The binder covered a patch of an aspartyl protease from Cyanobacteriota made up of several strands, one side of a helix and nearby loops, where hydrophobic side chains lay among acidic ones. It was an antibody Fv, with VH over the helix and strands and VL mostly near the target's N-terminus.

Target sequence: MINGYFGSEGELFFEIDLIAADGSIITVDALLDTGFTDWLAMNIQDAESLNWSFEGEREMKTARGTANFNLYRGSISFEGEPLNIPVLVGEDISEILIGLPWLERWRLVVDKPANLLTLGS

Starting design: VH: QVQLVQSGAEVKKPGASVKVSCKAFGYTFLDYVIHWVRQAPGQGLEWVGWINALLIQIRYAQKFQGRVTMTRDTSISTAYMELSRLRSDDTAVYYCARGKRSRPRILDSWGQGTMVTVSS VL: DIQMTQSPSSVSASVGDRVTIACQASQYVSSKVNWYQQRPGKAPQLLIYAASTLQSGVPSRFSGSGSGTDFTLTINSLQPEDFATYYCQQGFNSYSTFGGGTKLEIK

Computed backbone of the complex, before any changes:
């Protein structure tokens, strides 16, 4: 279980560990977006700096129809467990986003009046 | 020997900008985040922000949002902080400090400081 | 955001004394509190990180404790070089904050 923090607009931020291709750990702030349906999204410069591999494009259904997204293969560590995951990558992404697959595996608790934000087992 | 070497003292007028540099020696620059912390004469430490050397992530303290810009040039292992629209209460020593990528908020080495004086 | 309140703001002590400095966070910060020493005219130096882990090269007379909101720095058997200002810092969120400092003066 990890403790997150609320951003100034009430955003849900969690500190997560990315695993670069050379095995080094890079700790980042990730924005949890419950409207995001995949594991992780980031800027293409960041995916390349981590030396993660391009795997192709994935067709996804959006509110405006079908779109292709660039996919990379990346790695995270959460609660001591390394995971290989698909990563959505784009030029216009300014934050590191985490989405719904996290909530299928781990419990999210959001209690802003108590200033409590947690994610995990 | 780990060392962060900062640019020299600056004297500025209100309304001007200042750009402070912080050059890293004795370690792999990309393995660390660079923080900027200031200290007004006789006062405590005030965090200004940080910039990731490997990734594009940057964070500024709310007080400085809109007036501060942090950049880095990885080819020369150097981080920069620029503060615009200077006021007299921006007079301070500005420190850079590093944090490991795996523990980015632990400031384990500090530069010598750069005195910025803002006076009319 | 997260405020770090240090107490006392200053303390006078003699060589050989034991000193305890307190730091209180305005909200839960886990064990993500670091301590720094600043000698007059010098840059701060890291002493303790993650509440209780000594930085390499720091004498064992320094110790830290705490979790949640309440943290302490203890200096056992003060030495002449320990007369300085001490700062706590939270590393819990991206918007790090320092305590106001505690000046330790020779009596």

All structures and effects on binding described here came from a structure prediction model, not from laboratory measurements. Residues are numbered sequentially along each chain, not by an antibody scheme, and binder residues are marked VH or VL. Each design was made from the running best, initially the starting design, and compared with it.

## VH Leu54Ser

VH Leu54, in CDR-H2, rested against target Ile26 and Ser49 and made a backbone hydrogen bond to the latter. With serine there, predicted affinity decreased sharply. The variant could not be placed reliably on the target, so its contacts were unknown, but serine probably lacked the hydrophobic bulk to cover this spot.

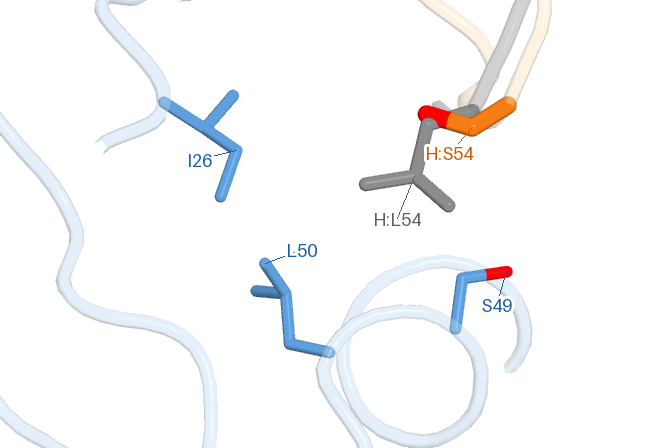
VH Leu54Ser overlaid on the earlier pose, with the old side chain gray, the new one orange, and target Ile26, Ser49 and Leu50 blue. The close-ups each come from a single predicted structure, whose polar contacts are dashed; only those that persist from model to model count as bonds in the text.

## VL Asn93Leu

In CDR-L3, leucine replaced VL Asn93, which lay against target Tyr5. Computed binding went down steeply, and no dependable binding arrangement emerged. Leucine resembles asparagine in shape but is bulkier and has no polar side-chain group, so crowding or lost polarity may have been responsible.

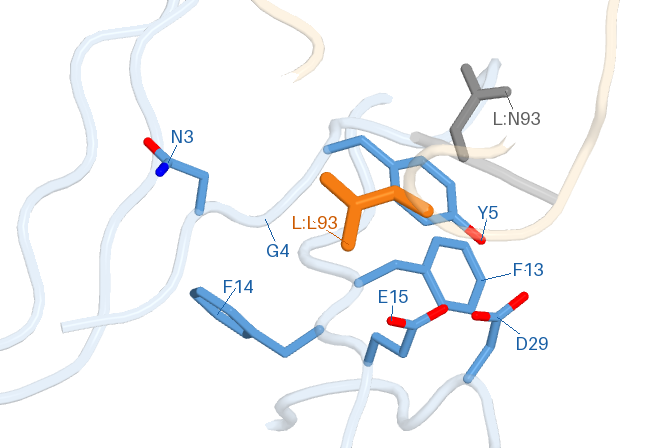
VL Asn93Leu overlaid on the earlier pose, near target Tyr5, Phe13, Glu15 and Asp29.

## VH Gln57Asn

VH Gln57, in CDR-H2, hydrogen-bonded to the backbone of target Asp29. Shortening it to asparagine decreased predicted affinity.

The new residue leaned on target Val28 and Ile96 without that bond, suggesting that its amide no longer reached. Elsewhere, VH Arg59 and VH Gln62 picked up target Phe13 and Ser8, respectively, while VH Ile56 left target Gln45 and VH Ser102 lost its hold on target Ile25 and Thr27.

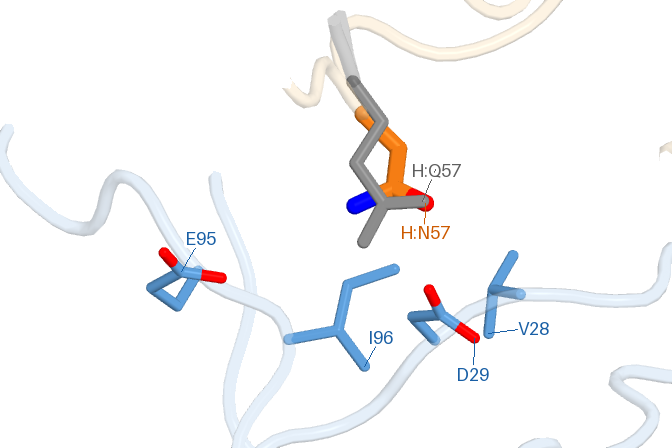
VH Gln57Asn with target Val28, Asp29, Glu95 and Ile96.

## VH Gln57Val

The same glutamine, with its bond to the target Asp29 backbone, was exchanged for valine. Computed binding went down. Valine touched target Ile96 and VH Arg59 met target Phe13, but VH Ser102 parted from target Ile25. A short hydrophobic side chain apparently could not make up for glutamine's reach and hydrogen bond.

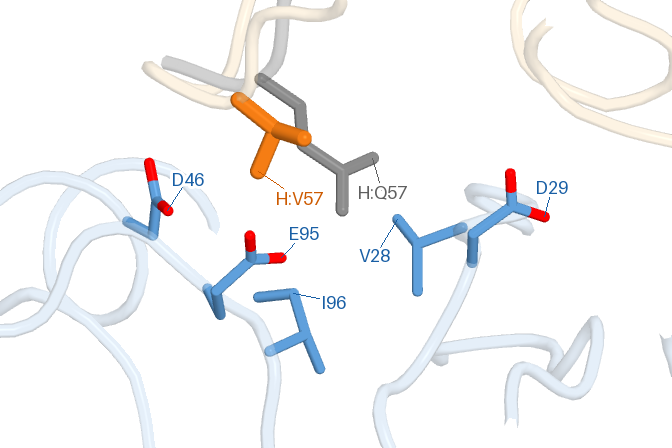
VH Gln57Val with target Val28, Asp29, Asp46, Glu95 and Ile96.

## VH Ile56Gly

VH Ile56, in CDR-H2, sat against target Asn43 and Gln45 and formed a backbone hydrogen bond to target Asp46. Glycine brought a large decrease in predicted affinity and left the binder's placement uncertain. Removing the side chain probably cost both packing and rigidity, since glycine lets a loop adopt many more conformations.

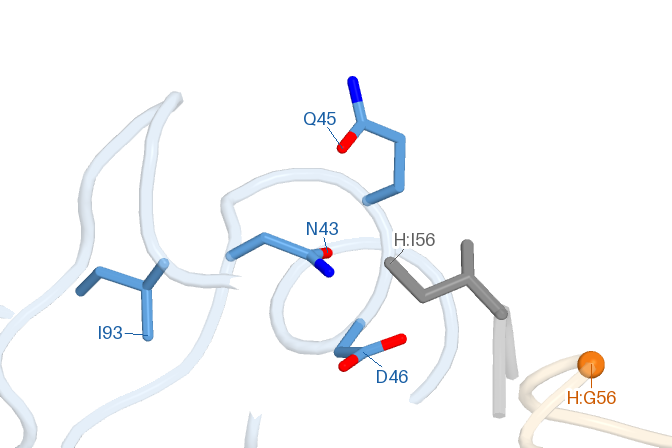
VH Ile56Gly with target Asn43, Gln45, Asp46 and Ile93.

## VH Gln57Phe

Phenylalanine took the place of VH Gln57, the hydrogen-bond partner of the target Asp29 backbone. Computed binding was essentially unchanged, and the running best kept glutamine. The ring lay against target Asp29 and Ile96, so its broad surface may have roughly repaid the lost bond.

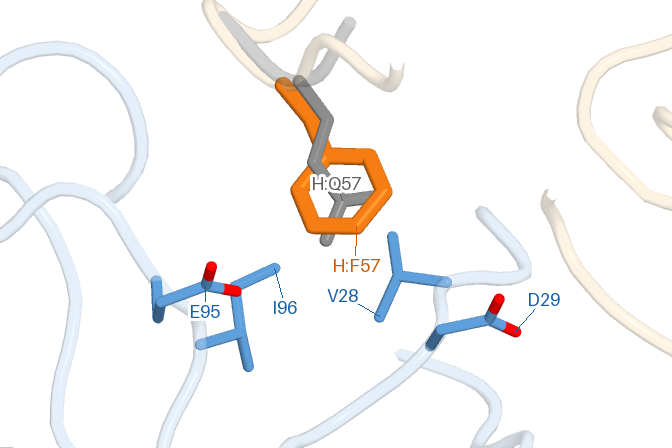
VH Gln57Phe with target Val28, Asp29, Glu95 and Ile96.

## VH Arg59Pro

VH Arg59, in CDR-H2, formed a salt bridge with target Glu95. On mutation to proline, computed binding went far down, and the model gave no trustworthy complex. Proline removes the positive charge and also restricts the backbone, and this design could not separate the two effects.

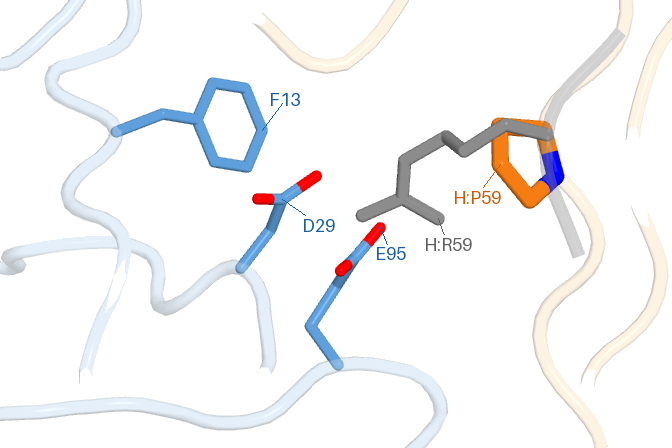
VH Arg59Pro overlaid on the earlier pose, near target Phe13, Asp29 and Glu95.

## VL Asn93Ser

VL Asn93, which touched target Tyr5, was changed to serine. Predicted affinity increased, and this design became the running best.

Serine still touched target Tyr5, and VH Arg105 lost its salt bridge to target Asp29, so the contacts did not explain the gain. Together with the leucine result, it suggested a tight position suited to a small polar residue.

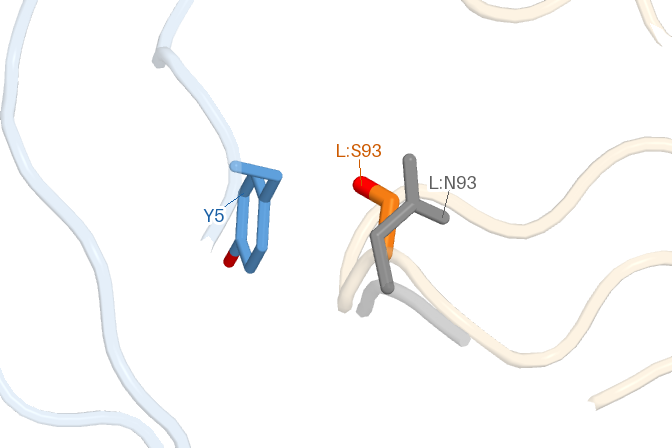
VL Asn93Ser with target Tyr5.

## VL Tyr95Trp

VL Tyr95, also in CDR-L3, rested on target Tyr5. With tryptophan, computed binding went up, and the running best now carried VL Asn93Ser + VL Tyr95Trp. The larger ring kept the old contact and reached target Phe13 as well, probably burying more of this aromatic patch.

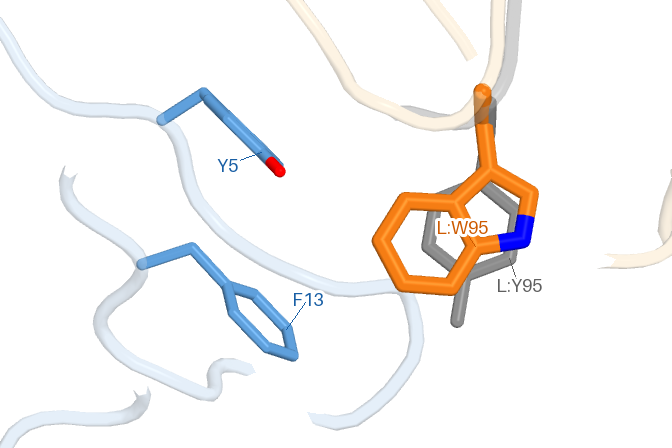
VL Tyr95Trp with target Tyr5 and Phe13.

## VH Arg101Trp

In CDR-H3, VH Arg101 hydrogen-bonded to target Ser24, lay along target Ile26 and paired backbone to backbone with target Thr27. Tryptophan decreased predicted affinity greatly, leaving no reliable pose to inspect. Arginine offers a flexible stalk for packing and a polar tip for bonding, and a rigid, wide ring probably could not fit the strand in the same way.

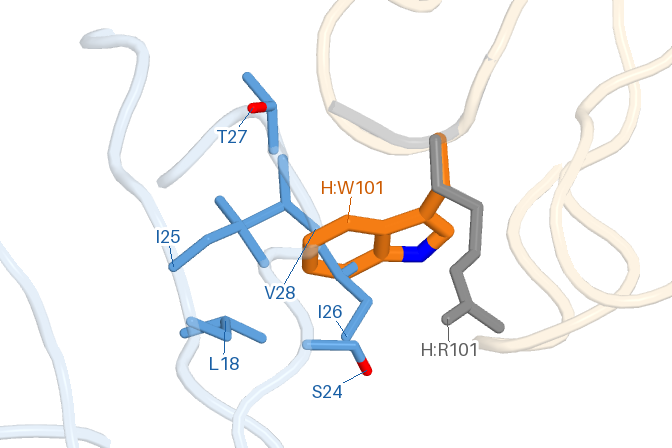
VH Arg101Trp overlaid on the earlier pose, near target Leu18 and Ser24 through Val28.

## VH Ile56Leu

In the running best, VH Ile56 contacted target Asn43, Gln45 and Asp46, with a backbone hydrogen bond to the last. Its isomer leucine left predicted affinity about level and was not carried forward. The same contacts persisted, suggesting that hydrophobic bulk mattered more here than where the side chain branched.

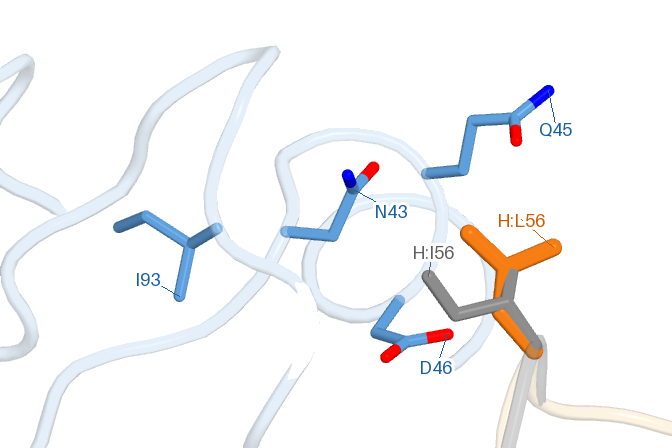
VH Ile56Leu with target Asn43, Gln45, Asp46 and Ile93.

## VH Ile56Arg

Arginine was then placed where VH Ile56 met target Asn43, Gln45 and Asp46. Computed binding went down. The backbone bond survived, and arginine both touched and hydrogen-bonded to target Gln45, but packing against target Asn43 and Asp46 disappeared. The added bond seemed to be worth less than the fit of a compact aliphatic group.

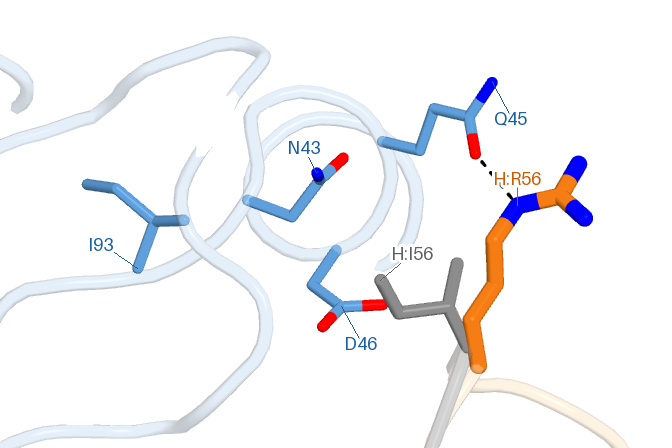
VH Ile56Arg with target Asn43, Gln45, Asp46 and Ile93.

## VL Phe92Glu

VL Phe92, in CDR-L3, covered target Asn3, Gly4 and Tyr5. Predicted affinity decreased when it became glutamate. The new side chain only grazed target Asn3 and Tyr5, although VH Gln57 gained packing against target Asp29. A flat ring probably suited this stretch better than a carboxylate, which is costly to remove from water.

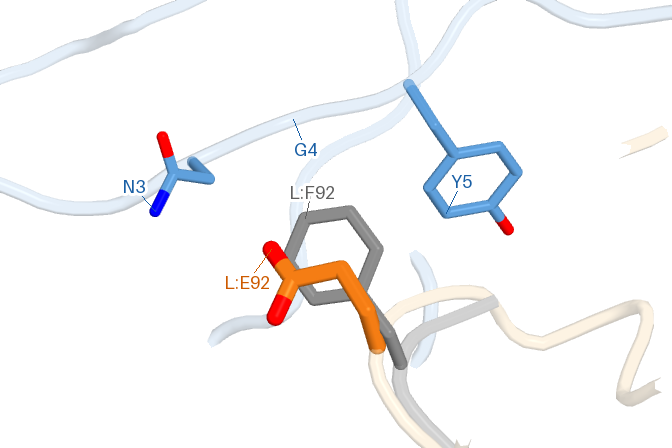
VL Phe92Glu with target Asn3, Gly4 and Tyr5.

## VH Gln57Arg

VH Gln57, still bonded to the target Asp29 backbone, was mutated to arginine. Computed binding went up, and the mutation joined the running best.

Arginine formed a salt bridge with target Asp46, hydrogen-bonded to the backbone of target Ser94 and lay against target Ile96, while VH Ile56 stopped packing against target Asp46. Reach plus charge offered a likely explanation for the series: the short residues fell behind, the larger phenylalanine broke even, and a long cation found an acidic partner.

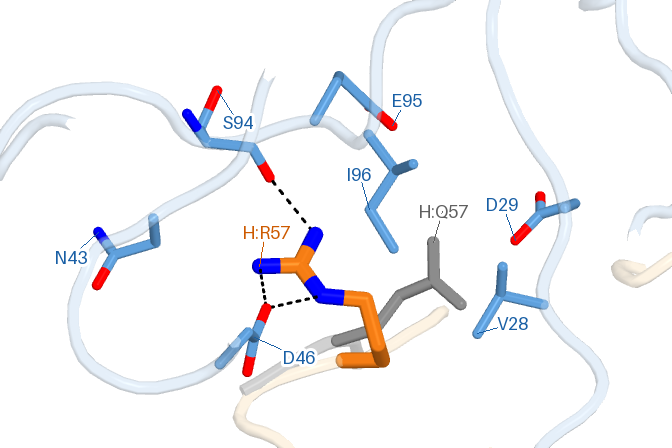
VH Gln57Arg with target residues including Asp29, Asp46, Ser94 and Ile96.

## VL Ser94Lys

VL Ser94, in CDR-L3, hydrogen-bonded to target Tyr5 and Asp29, made a backbone bond to that tyrosine and nestled against the aspartate. Substituting lysine decreased predicted affinity.

Lysine merely leaned on target Tyr5. VL Trp95 lost contact with target Tyr5 and Phe13, and target Asp29 traded a salt bridge with VH Arg59 for one with VH Arg105. Despite the nearby acid, lysine was probably too long for the site and disturbed its neighbours.

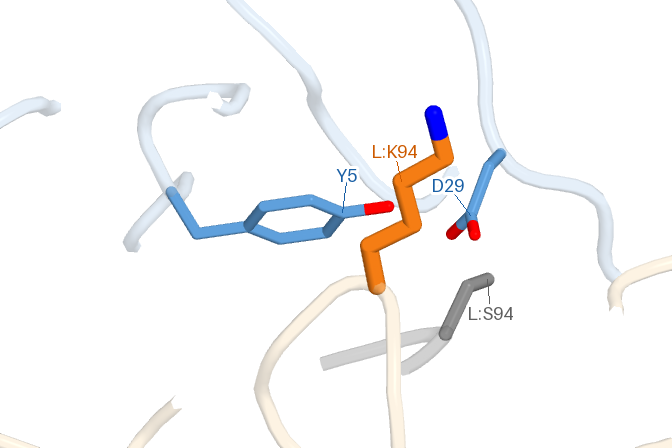
VL Ser94Lys with target Tyr5 and Asp29.

## VL Trp95Val

Valine replaced VL Trp95, which spanned target Tyr5 and Phe13. Computed binding went down. Valine made no lasting contact with the target, consistent with this position needing a large ring to reach the aromatic patch.

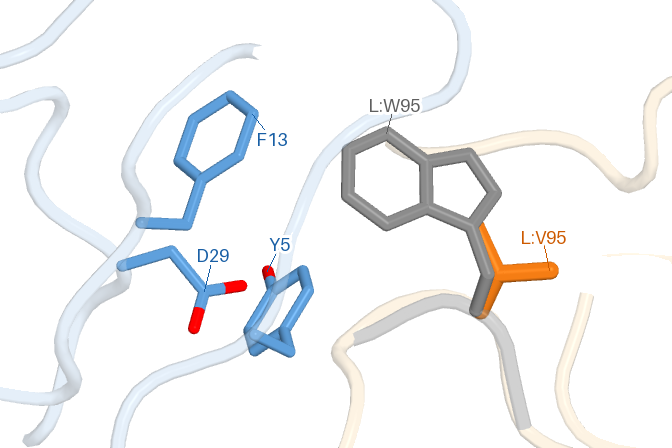
VL Trp95Val with target Tyr5, Phe13 and Asp29.

## The best design and what the predictions favored

The best design of the series carried VH Gln57Arg + VL Asn93Ser + VL Tyr95Trp. Its predicted affinity was far above that of the starting design, and its interface was modelled with confidence.

Final design: VH: QVQLVQSGAEVKKPGASVKVSCKAFGYTFLDYVIHWVRQAPGQGLEWVGWINALLIRIRYAQKFQGRVTMTRDTSISTAYMELSRLRSDDTAVYYCARGKRSRPRILDSWGQGTMVTVSS VL: DIQMTQSPSSVSASVGDRVTIACQASQYVSSKVNWYQQRPGKAPQLLIYAASTLQSGVPSRFSGSGSGTDFTLTINSLQPEDFATYYCQQGFSSWSTFGGGTKLEIK

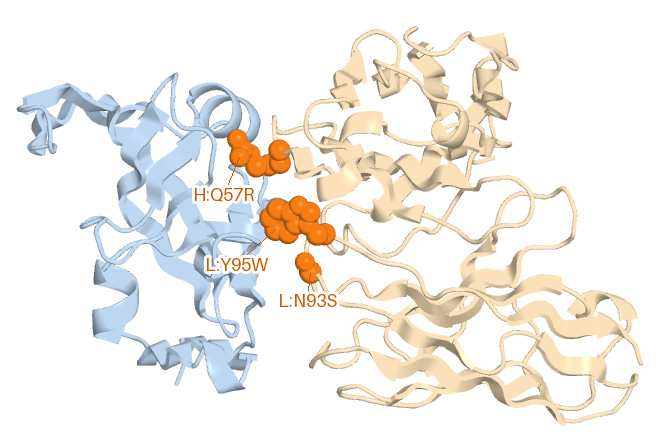
The whole final complex, with the target pale blue, the binder pale orange and the side chains that differ from the start as orange spheres.

In CDR-H2, the predictions favored aliphatic residues against the target's helix and neighbouring strands: leucine at VH 54 and isoleucine or leucine at VH 56. They also favored arginine at VH 57, facing target Asp46, and at VH 59, facing target Asp29 and Glu95. In CDR-H3, VH Arg101 suited the target strand from Ser24 to Thr27. Other contacts, including the packing of VH Leu55 and the salt bridges from VH Arg105 and VL Lys32 to target Glu15, went untested.

Around target Tyr5, the predictions favored two small polar residues flanked by aromatics: phenylalanine at VL 92, serines at VL 93 and 94, and tryptophan at VL 95.

The mutations most worth avoiding, by predicted affinity, were serine at VH 54, glycine at VH 56, proline at VH 59, tryptophan at VH 101 and leucine at VL 93. Short side chains at VH 57 or VL 95 and charged ones at VH 56, VL 92 or VL 94 were also disfavored. Even on this acidic surface, added positive charge raised computed binding only where the new side chain reached a carboxylate.